User: The target is hemerythrin from Paramagnetospirillum kuznetsovii, and the binder is a 71-residue minibinder.
Target: MQSIQWDPSFSVGIAKLDDDHKKLIQLINSLYEAWNLGKDGLVIGSLFDALQVYTDSHFQREEAVLLALEYDRMPQQQHAHACLVGALQNFRTRYLAGGQATKPTAEMNAFLRSWLLDHILTEDLMYRALLASPESLALFDPYRLDL
Starting binder: KKRLEEIIAFFRKYQAGTRAYDAFFQENGDDFDDDENEREWDEFRRPAYREFFEKYGREDRRDFLREFFRQ

Modelled complex:
């Protein structure tokens, strides 16, 4: 099973948001590795908790940026975020109810790989042009947001 | 300082609305559709979103983001 690798084409143009995406990728890869190594349910549960907590934190930061910039597709973005949170929670419930003794399936691998990347490539890149706009640059400097 | 605290309080009100939306979605399973999304947006989040834009200018929003991301 291949881990997810960061690719520059995933960048949305703000270093802090890109770092969030990189951390989410790292957590997904760690979760998959722990499954493949047969780690116990406490280890798997802790990684899943970290993924859920960090996902919520990342969506809060992303939505704060988009709110400040008056992003006109905010309903679509928030809906996509809610779907991702729900899908992750449902996946965890289904998997933990199975006792954590099961090896990763093709379905589980497809879910982990697509859960974040499809969102980035379909929804987050739509706001990339807004972040590069003169309005965004006038509102904040990407390097200033890193500080 | 007082103005920044007001902006942060409004953002937390907005996030509370987002979490209520998530709870509604989870309670209804994966059956959420575009009509329910538009209804929830129109009745709950759009008024709060409009209030934010009408109350806070670009400089206030910039200061909010700078402080928020310092965390």
């Amino acid at each position: 099973m291949q881990s997810i690798q960061w690719d520059p084409s995933f960048s949305v143009g703000i270093a802090k948001l890109d770092d969030d995406h990189k951390k989410l990728i790292q957590l997904i890869n760690s979760l998959y590795e722990a499954w493949n190594l047969g780690k116990d349910g406490l280890v798997i549960g802790s990684l899943f908790d970290a993924l859920q907590v960090y996902t919520d934190s990342h969506f809060q930061r992303e939505e704060a940026v988009l709110l400040a910039l008056e992003y006109d597709r905010m309903p679509q973005q928030q809906h996509a975020h809610a779907c991702l949170v729900g899908a992750l929670q449902n996946f965890r419930t289904r998997y933990l109810a199975g006792g954590q003794a099961t090896k990763p399936t093709a379905e589980m691998n497809a879910f982990l790989r697509s859960w974040l990347l499809d969102h980035i490539l379909t929804e987050d890149l739509m706001y990339r042009a807004l972040l590069a706009s003169p309005e965004s640059l006038a509102l904040f400097d990407p390097y200033r947001l890193d500080l | 300082k007082k103005r920044l605290e007001e902006i942060i309080a409004f953002f937390r009100k907005y996030q509370a609305g987002t979490r209520a939306y998530d709870a509604f979605f989870q309670e209804n399973g994966d059956d959420f559709d575009d009509d329910e999304n538009e209804r929830e947006w129109d009745e709950f989040r759009r008024p709060a979103y409009r209030e934010f834009f009408e109350k806070y200018g670009r400089e206030d929003r910039r200061d909010f983001l700078r402080e928020f991301f310092r965390q």
Every structure here is modelled and every outcome is a computed judgment of the interface, not a measured affinity. The starting binder is the first parent. What happens with F to Y at position 11, R to M at 58, R to N at 61 and R to T at 70?

Model: In the parent, F11 on helix 1 lies against the target's A64 and L67. On helix 3, R58 rests on L139, R61 hydrogen-bonds to the backbone of A68 and forms a salt bridge with E70, and R70 has no steady partner. The combination is predicted to be harmful, so the parent stays. The model settles on no reliable pose, leaving no new contacts to read. Tyrosine's polar hydroxyl beside nonpolar A64 and L67 may contribute, but four edits together leave the cause open.

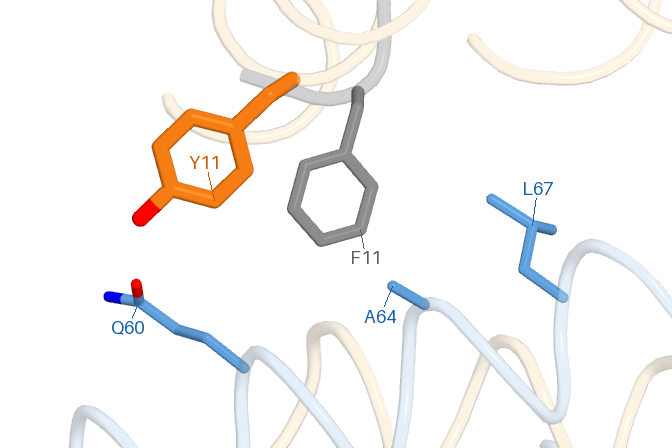
The F to Y edit at position 11, laid onto the parent's pose, with the old side chain gray, the new one orange and the target's Q60, A64 and L67 blue. Throughout, dashed lines are the polar contacts of just the one model drawn; the description keeps to bonds found in a majority of the models.

User: And R to M at position 61 alone?

Model: This is the same R61, with its hydrogen bond to the backbone of A68 and its salt bridge to the target's E70. Replacing it is predicted to be harmless, and the parent is kept. M61 sits against A68 instead, while the binder's T18 gains contact with Q78 and F53 with A68. Nonpolar packing probably offsets the lost charge pairing.

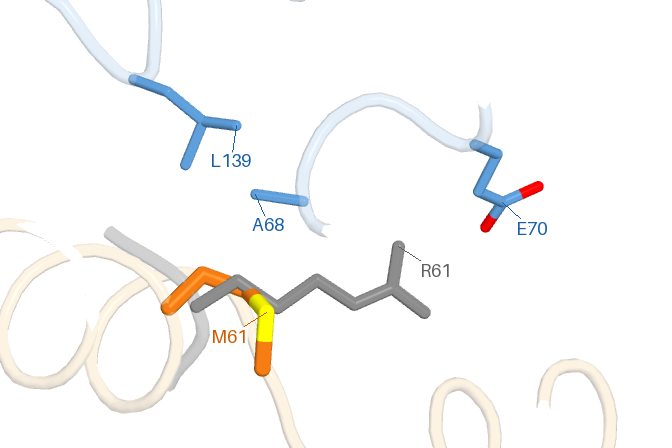
The R to M edit at position 61, near the target's A68, E70 and L139.

User: Next, Y to N at position 21, D to E at 30, Y to I at 49 and F to A at 52.

Model: Only one of these has a steady partner in the parent: Y49, on helix 2, which packs against the target's L67. Y21 on helix 1, D30 in a loop and F52 on helix 2 have none. The design is predicted to destabilize the complex and isn't carried forward. With no trustworthy pose, the contacts don't explain why. Isoleucine and alanine both remove aromatic rings from helix 2, which may matter, but no single edit can be blamed.

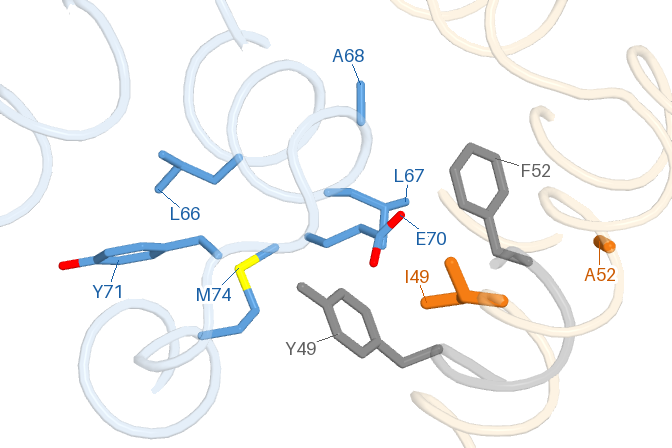
The Y to I edit at position 49 and the F to A edit at 52, laid onto the parent's pose, near the target's L66, L67, A68, E70, Y71 and M74.

User: What about Q to S at position 15, Y to H at 21, W to V at 41 and F to M at 69?

Model: Q15 on helix 1 touches the target's Q60, and Y21 touches nothing steadily. W41 on helix 2 covers M74 and P75, and F69 on helix 3 packs on K16, R61 and V65. Together the edits are predicted to be harmless, and the parent remains. The pose shifts: S15 hydrogen-bonds to E63, H21 stays without a partner, V41 only grazes P75 and H79, and M69 keeps K16 and R61. F10 now meets L67, and Y49 reaches P75 and hydrogen-bonds to Q78. These gains may compensate for the weaker cover from V41.

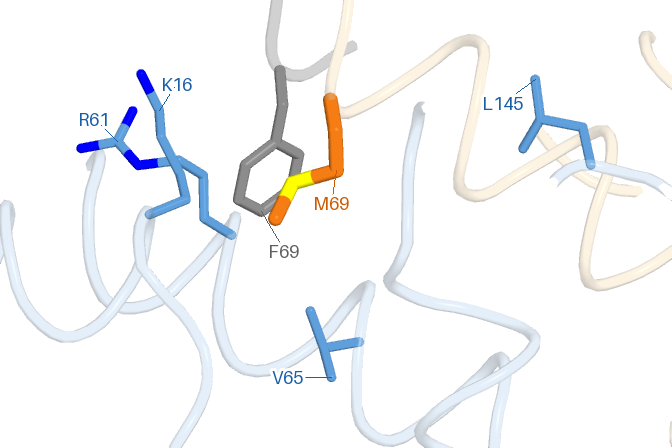
The F to M edit at position 69, near the target's K16, R61, V65 and L145.

User: Suppose R becomes I at position 19 and F becomes D at 52.

Model: R19, on helix 1, forms a salt bridge with the target's D56; F52 has no steady contact. The prediction is a harmful change, so the parent stands. No dependable pose emerges. Isoleucine has no charge to pair with D56, a possible factor, but the edits aren't separated.

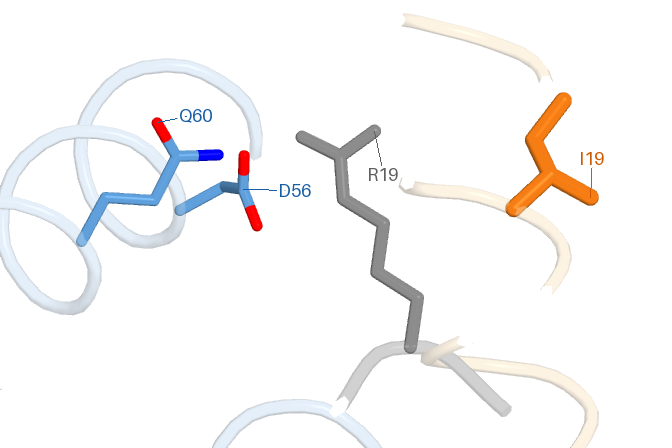
The R to I edit at position 19, laid onto the parent's pose, near the target's D56 and Q60.

User: How does R to T at position 62 fare?

Model: R62, on helix 3, packs against the target's L139. The edit is predicted to be harmless, with no reason to replace the parent. T62 leaves L139, touches D141 and R144, and hydrogen-bonds to the backbone of D141. Threonine's small polar side chain apparently finds adequate substitute contacts.

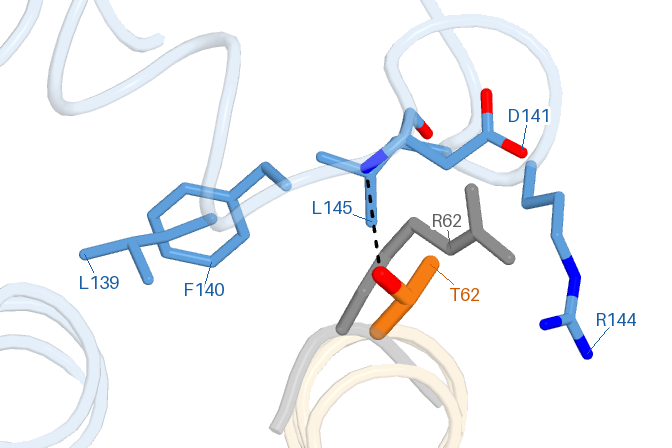
The R to T edit at position 62, near the target's L139, F140, D141, R144 and L145.

User: And R to K at that same position, 62?

Model: The starting point is again R62 against L139. This edit, too, is predicted to be harmless, and the parent is unchanged. K62 still packs on L139, while T18 picks up Q78 and F69 picks up L147. Lysine is also long and positively charged, which likely explains the small effect.

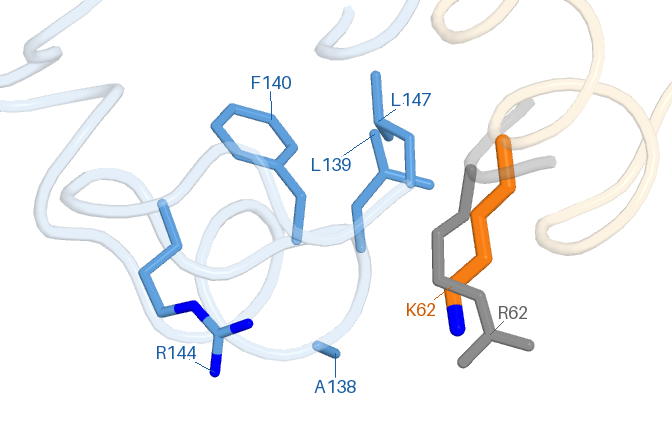
The R to K edit at position 62, near the target's A138, L139, F140, R144 and L147.

User: Now F to L at position 32 with R to I at 70.

Model: F32 sits in the loop between helices 1 and 2 and packs on the target's H79; R70, on helix 3, has no steady partner. The pair is predicted to be neither helpful nor harmful, so the parent holds. L32 scarcely reaches H79, and I70 still touches nothing steadily. T18 gains Q78, but R19 loses its salt bridge with D56. Leucine at least stays nonpolar, which may soften the loss of the ring.

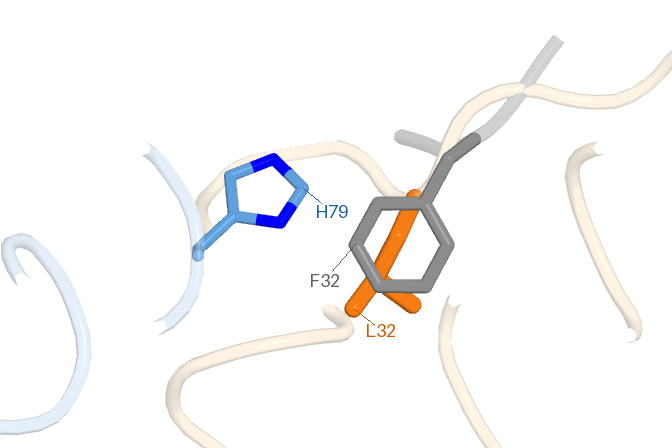
The F to L edit at position 32, near the target's H79.

User: Try F to L at position 69.

Model: F69 packs on the target's K16, R61 and V65. Leucine here is predicted to be harmless, and the parent continues. L69 keeps all three contacts, and N37 gains one with P75. A sizeable nonpolar side chain seems sufficient here, even without an aromatic ring.

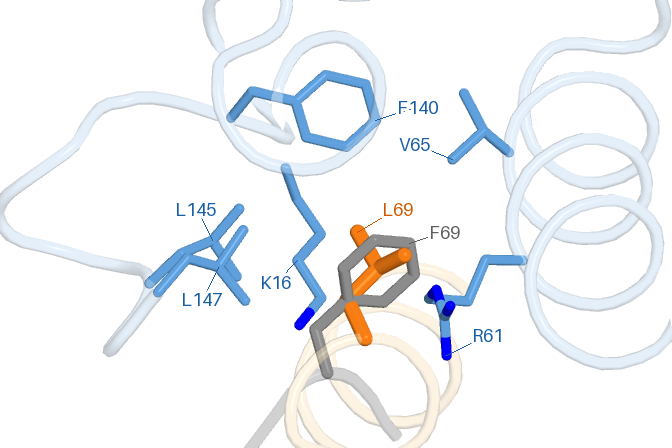
The F to L edit at position 69, near the target's K16, R61, V65, F140, L145 and L147.

User: What about F to S at position 32 and F to K at 52?

Model: F32 packs on the target's H79, while F52 lacks a steady contact. The design is predicted to be harmful and is dropped in favor of the parent. There is no reliable pose to inspect. Serine is too small and polar to replace the phenylalanine's packing, but F52 changes as well, so the cause is unresolved.

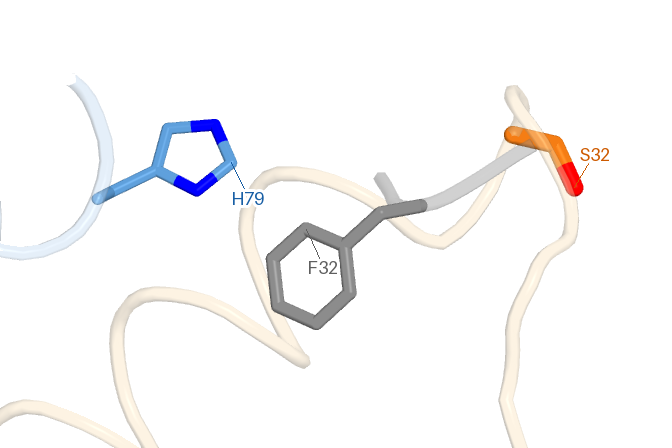
The F to S edit at position 32, laid onto the parent's pose, near the target's H79.

User: Consider L to V at position 65.

Model: L65, on helix 3, packs on the target's A64, V65, A68 and F140. This single edit is predicted to stabilize the complex by a large margin, and it becomes the new parent. The pose shifts: the binder's V65 keeps the target's V65 and F140, F53 gains A68, and F69 gains L147. Contacts from F11 to A64 and D22 to A82 disappear, as does the R19–D56 salt bridge. The smaller nonpolar side chain may fit better, though the contact changes don't fully account for so large a gain.

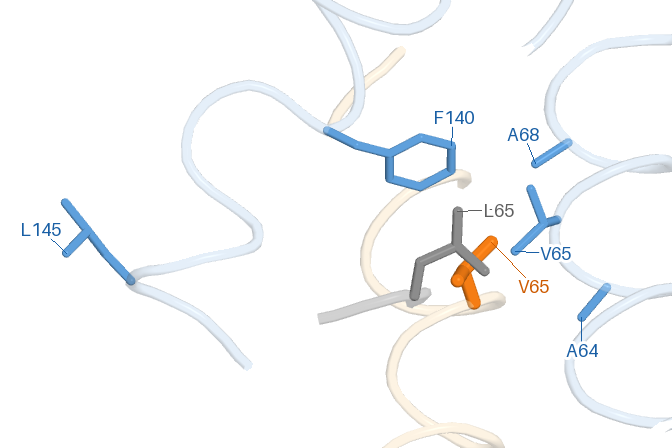
The L to V edit at position 65, near the target's A64, V65, A68, F140 and L145.

User: From this parent, take F to E at position 32, W to Y at 41, R to S at 45 and F to L at 68.

Model: F32 meets the target's H79, W41 covers L67, M74 and P75, R45 on helix 2 hydrogen-bonds to Q78, and F68 on helix 3 packs on Q60, R61 and A64. The combination is predicted to be strongly harmful, so the parent with V65 stays. In a shifted pose, E32 has no steady contact, Y41 touches P75, Q78 and H79, S45 hardly reaches Q78, and L68 keeps only A64. F11 and Y14 gain contacts, but N37, F53 and R61 lose some. The overall loss of packing may be responsible; no one edit is isolated.

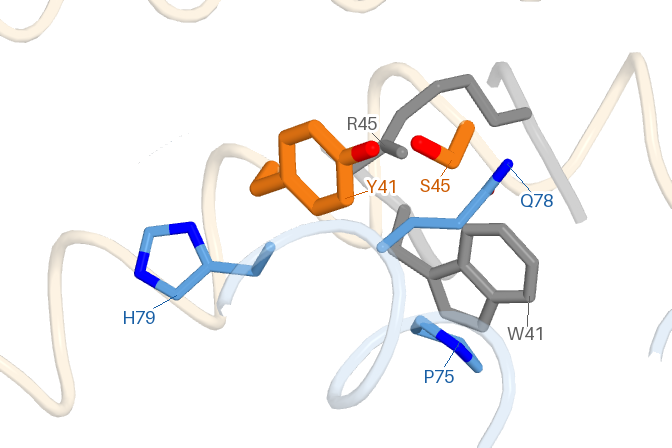
The W to Y edit at position 41 and the R to S edit at 45, with the old binder laid onto the new pose, near the target's P75, Q78 and H79.

User: How about Y to K at position 14, F to I at 25, Y to L at 49 and F to L at 53?

Model: On helix 1, Y14 just grazes the target's Q78 and F25 has no steady partner. On helix 2, Y49 packs on L67, and F53 on L67 and A68. The set is predicted to destabilize the complex severely, and the parent is retained. The model gives no firm pose. Three aromatic rings and a tyrosine hydroxyl are among the losses, but which one matters can't be told.

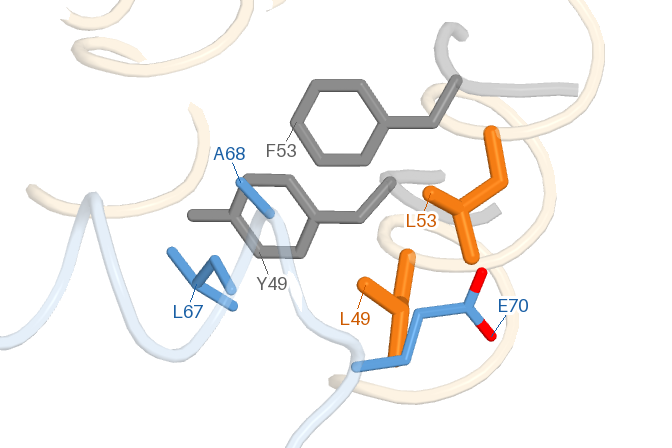
The Y to L edit at position 49 and the F to L edit at 53, laid onto the parent's pose, near the target's L67, A68 and E70.

User: And F to D at position 69?

Model: In this parent, F69 packs on the target's K16, L17, R61, V65 and L147. Aspartate is predicted to be very harmful, and the parent stays. The pose is not reliable. Although K16 and R61 are positively charged, a small acidic side chain cannot replace nonpolar packing on L17, V65 and L147, which is the likely problem.

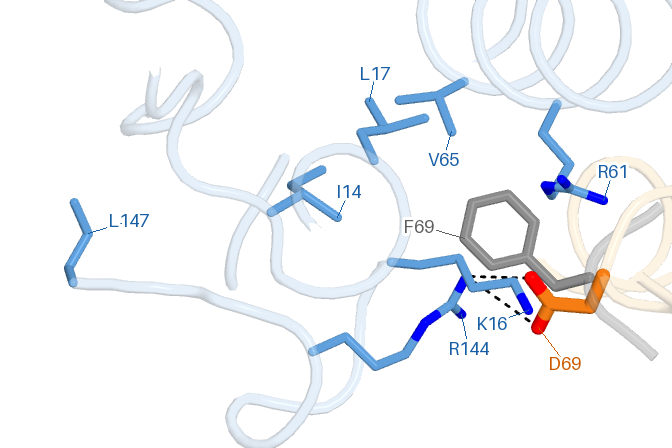
The F to D edit at position 69, near the target's I14, K16, L17, R61, V65, R144 and L147.

User: Then Y to F at position 21.

Model: In this parent, Y21 packs on the target's Q78 and A82 and hydrogen-bonds to the backbone of H79. Removing only its hydroxyl is predicted to be highly harmful, so the parent survives. F21 has no steady contact, and the pose shifts. F11, F52 and F53 gain contacts, but N37, W41 and R45 each lose one. Phenylalanine cannot make the tyrosine's side-chain hydrogen bond, a plausible source of the damage.

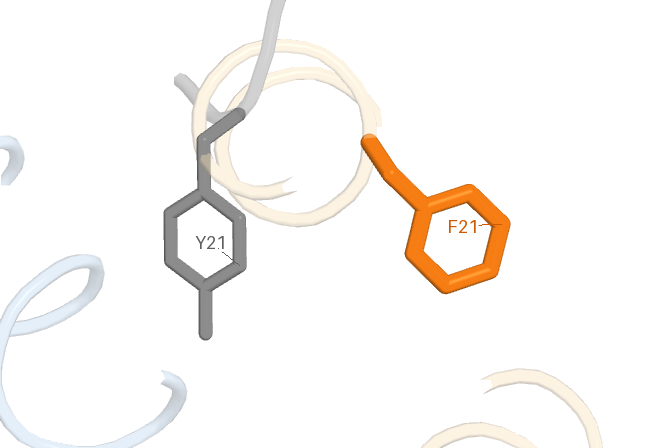
The Y to F edit at position 21, with the old binder laid onto the new pose and no target residue close enough to be drawn.

User: What of K to M at position 1, Q to R at 15, W to Y at 41 and F to H at 53?

Model: K1, in the leading loop, touches nothing steadily. Q15 packs on the target's Q60, W41 on L67, M74 and P75, and F53 on L67 and A68. Together the edits are predicted to be helpful, and this design becomes the parent. R15 forms salt bridges with D56 and E63 and also packs on F59, Q60 and E63. Y41 keeps M74 and P75; H53 hydrogen-bonds to the backbone of L67 and touches E70; M1 remains free. F11, N37 and Y49 gain contacts, while R61 loses L139. Arginine's positive charge suits the two acidic residues, though its share of the gain isn't isolated.

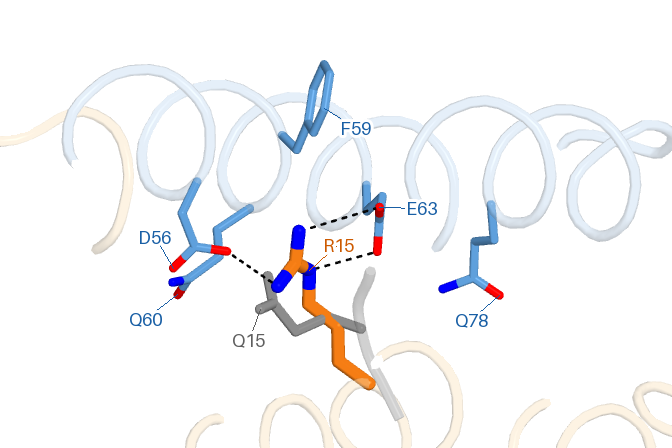
The Q to R edit at position 15, near the target's D56, F59, Q60, E63 and Q78.

User: On that parent, R to Y at position 19 and F to I at 68?

Model: R19 now barely meets the target's D56, and F68 packs on Q60, R61 and A64. The pair is predicted to be helpful and is carried forward as the parent. Y19 hydrogen-bonds to E63 and packs on H81, A82 and V85, while I68 holds the same three residues as before. R12, R15 and Q26 gain contacts; F11, Y21 and Y41 each lose one. Tyrosine, both aromatic and polar, probably suits this mixed patch better, but the edits were not tested apart.

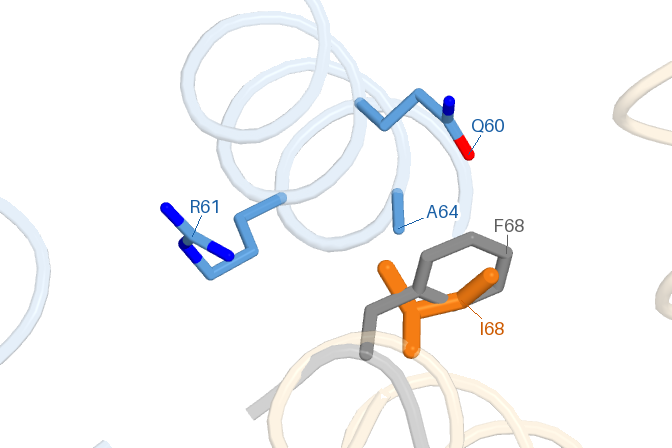
The F to I edit at position 68, near the target's Q60, R61 and A64.

User: What if R becomes Y at position 62 and F becomes N at 69?

Model: R62 packs on the target's L139 and hydrogen-bonds to the backbone of A138 and L139; F69 covers K16, L17, R61, V65 and L147. The design is predicted to be severely harmful, leaving the parent in place. In the shifted pose, Y62 packs on L69 and L139 and hydrogen-bonds to E135, but N69 only skims I14, A15 and K16. R15, Y19 and Q26 lose contacts too. Asparagine's polarity is a poor match for the nonpolar part of this site, a likely contributor.

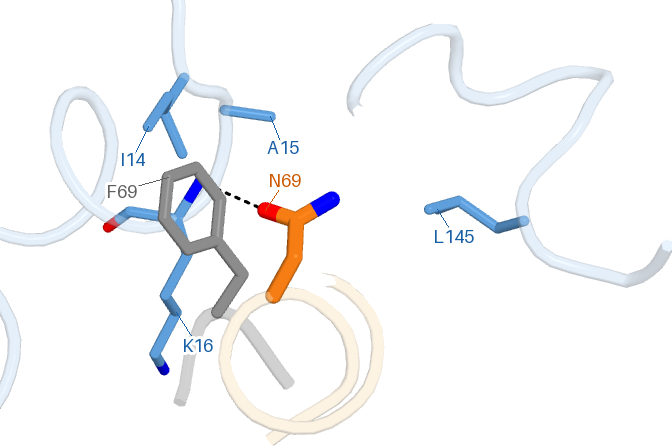
The F to N edit at position 69, with the old binder laid onto the new pose, near the target's I14, A15, K16 and L145.

User: And Y to R at position 49?

Model: Y49 packs on the target's L67, M74 and Q78 and hydrogen-bonds to Q78. This single edit is predicted to be helpful, and it becomes the parent. R49 packs on L67, M74 and P75. F11 regains L67, and Y14 now touches L67 and hydrogen-bonds to Q78, while R15, Y19 and Q26 each lose a contact. Arginine's long carbon chain can cover nonpolar residues, but the contacts don't fully explain the gain.

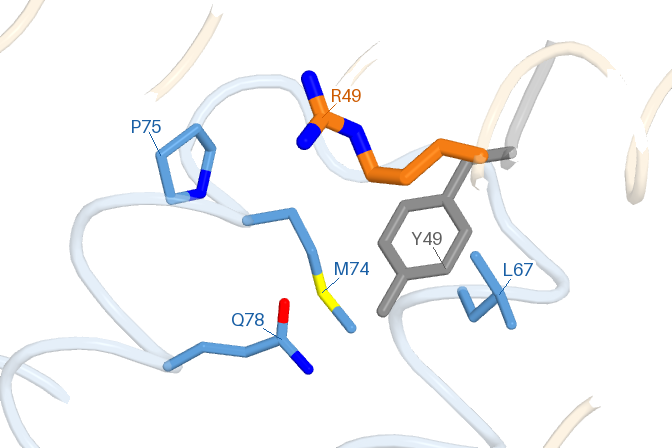
The Y to R edit at position 49, near the target's L67, M74, P75 and Q78.

User: Which design is the best overall?

Model: It is this last parent, predicted to be far better than the starting binder. It combines M1, R15, Y19, Y41, R49, H53, V65 and I68.
Final binder: MKRLEEIIAFFRKYRAGTYAYDAFFQENGDDFDDDENEREYDEFRRPARREFHEKYGREDRRDFVREIFRQ

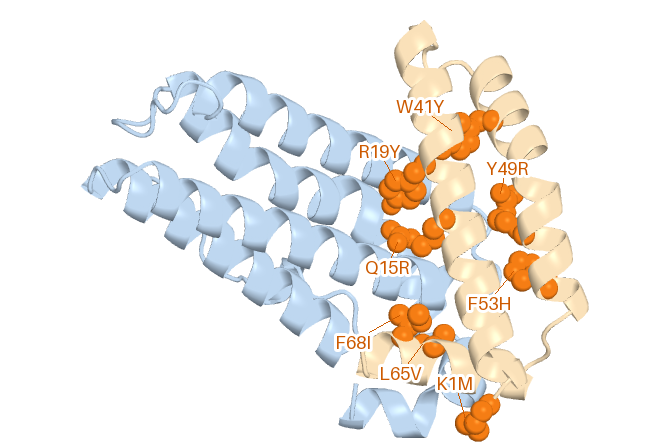
The whole final complex, with the target pale blue, the binder pale orange and the side chains that differ from the start shown as orange spheres.

User: What, then, does this target want from a binder?

Model: The predictions favor a nonpolar helix 3. Position 69 needs a sizeable nonpolar side chain against the target's K16, L17, R61, V65 and L147: F serves, L is tolerated, and D is strongly harmful alone. N also appears in a strongly harmful pair. At 65, V is clearly favored over L. At 68, I works in the final design, though its own effect is untested.

Helix 1 faces a more polar surface. R15 suits the acidic D56 and E63, and Y19 combines a hydrogen bond to E63 with packing on H81 and A82; both arrived alongside other edits. Keeping Y21 is prudent, since F there was strongly harmful in an earlier parent, although the final model shows no steady contact for it.

On helix 2, R49 is favored over Y beside L67, M74 and P75. Y41 and H53 fit the final design, but their separate effects are unknown. F52 is best left alone: it packs on L67 in the final design, and every set replacing it was harmful, though never in isolation. The same caution applies to putting S or E at loop position 32, where F packs on Q76 and H79.

Some positions are forgiving. R62 accepts K or T, and R61 accepts M, at least in the starting binder. What to avoid most clearly is a small polar or acidic side chain at 69.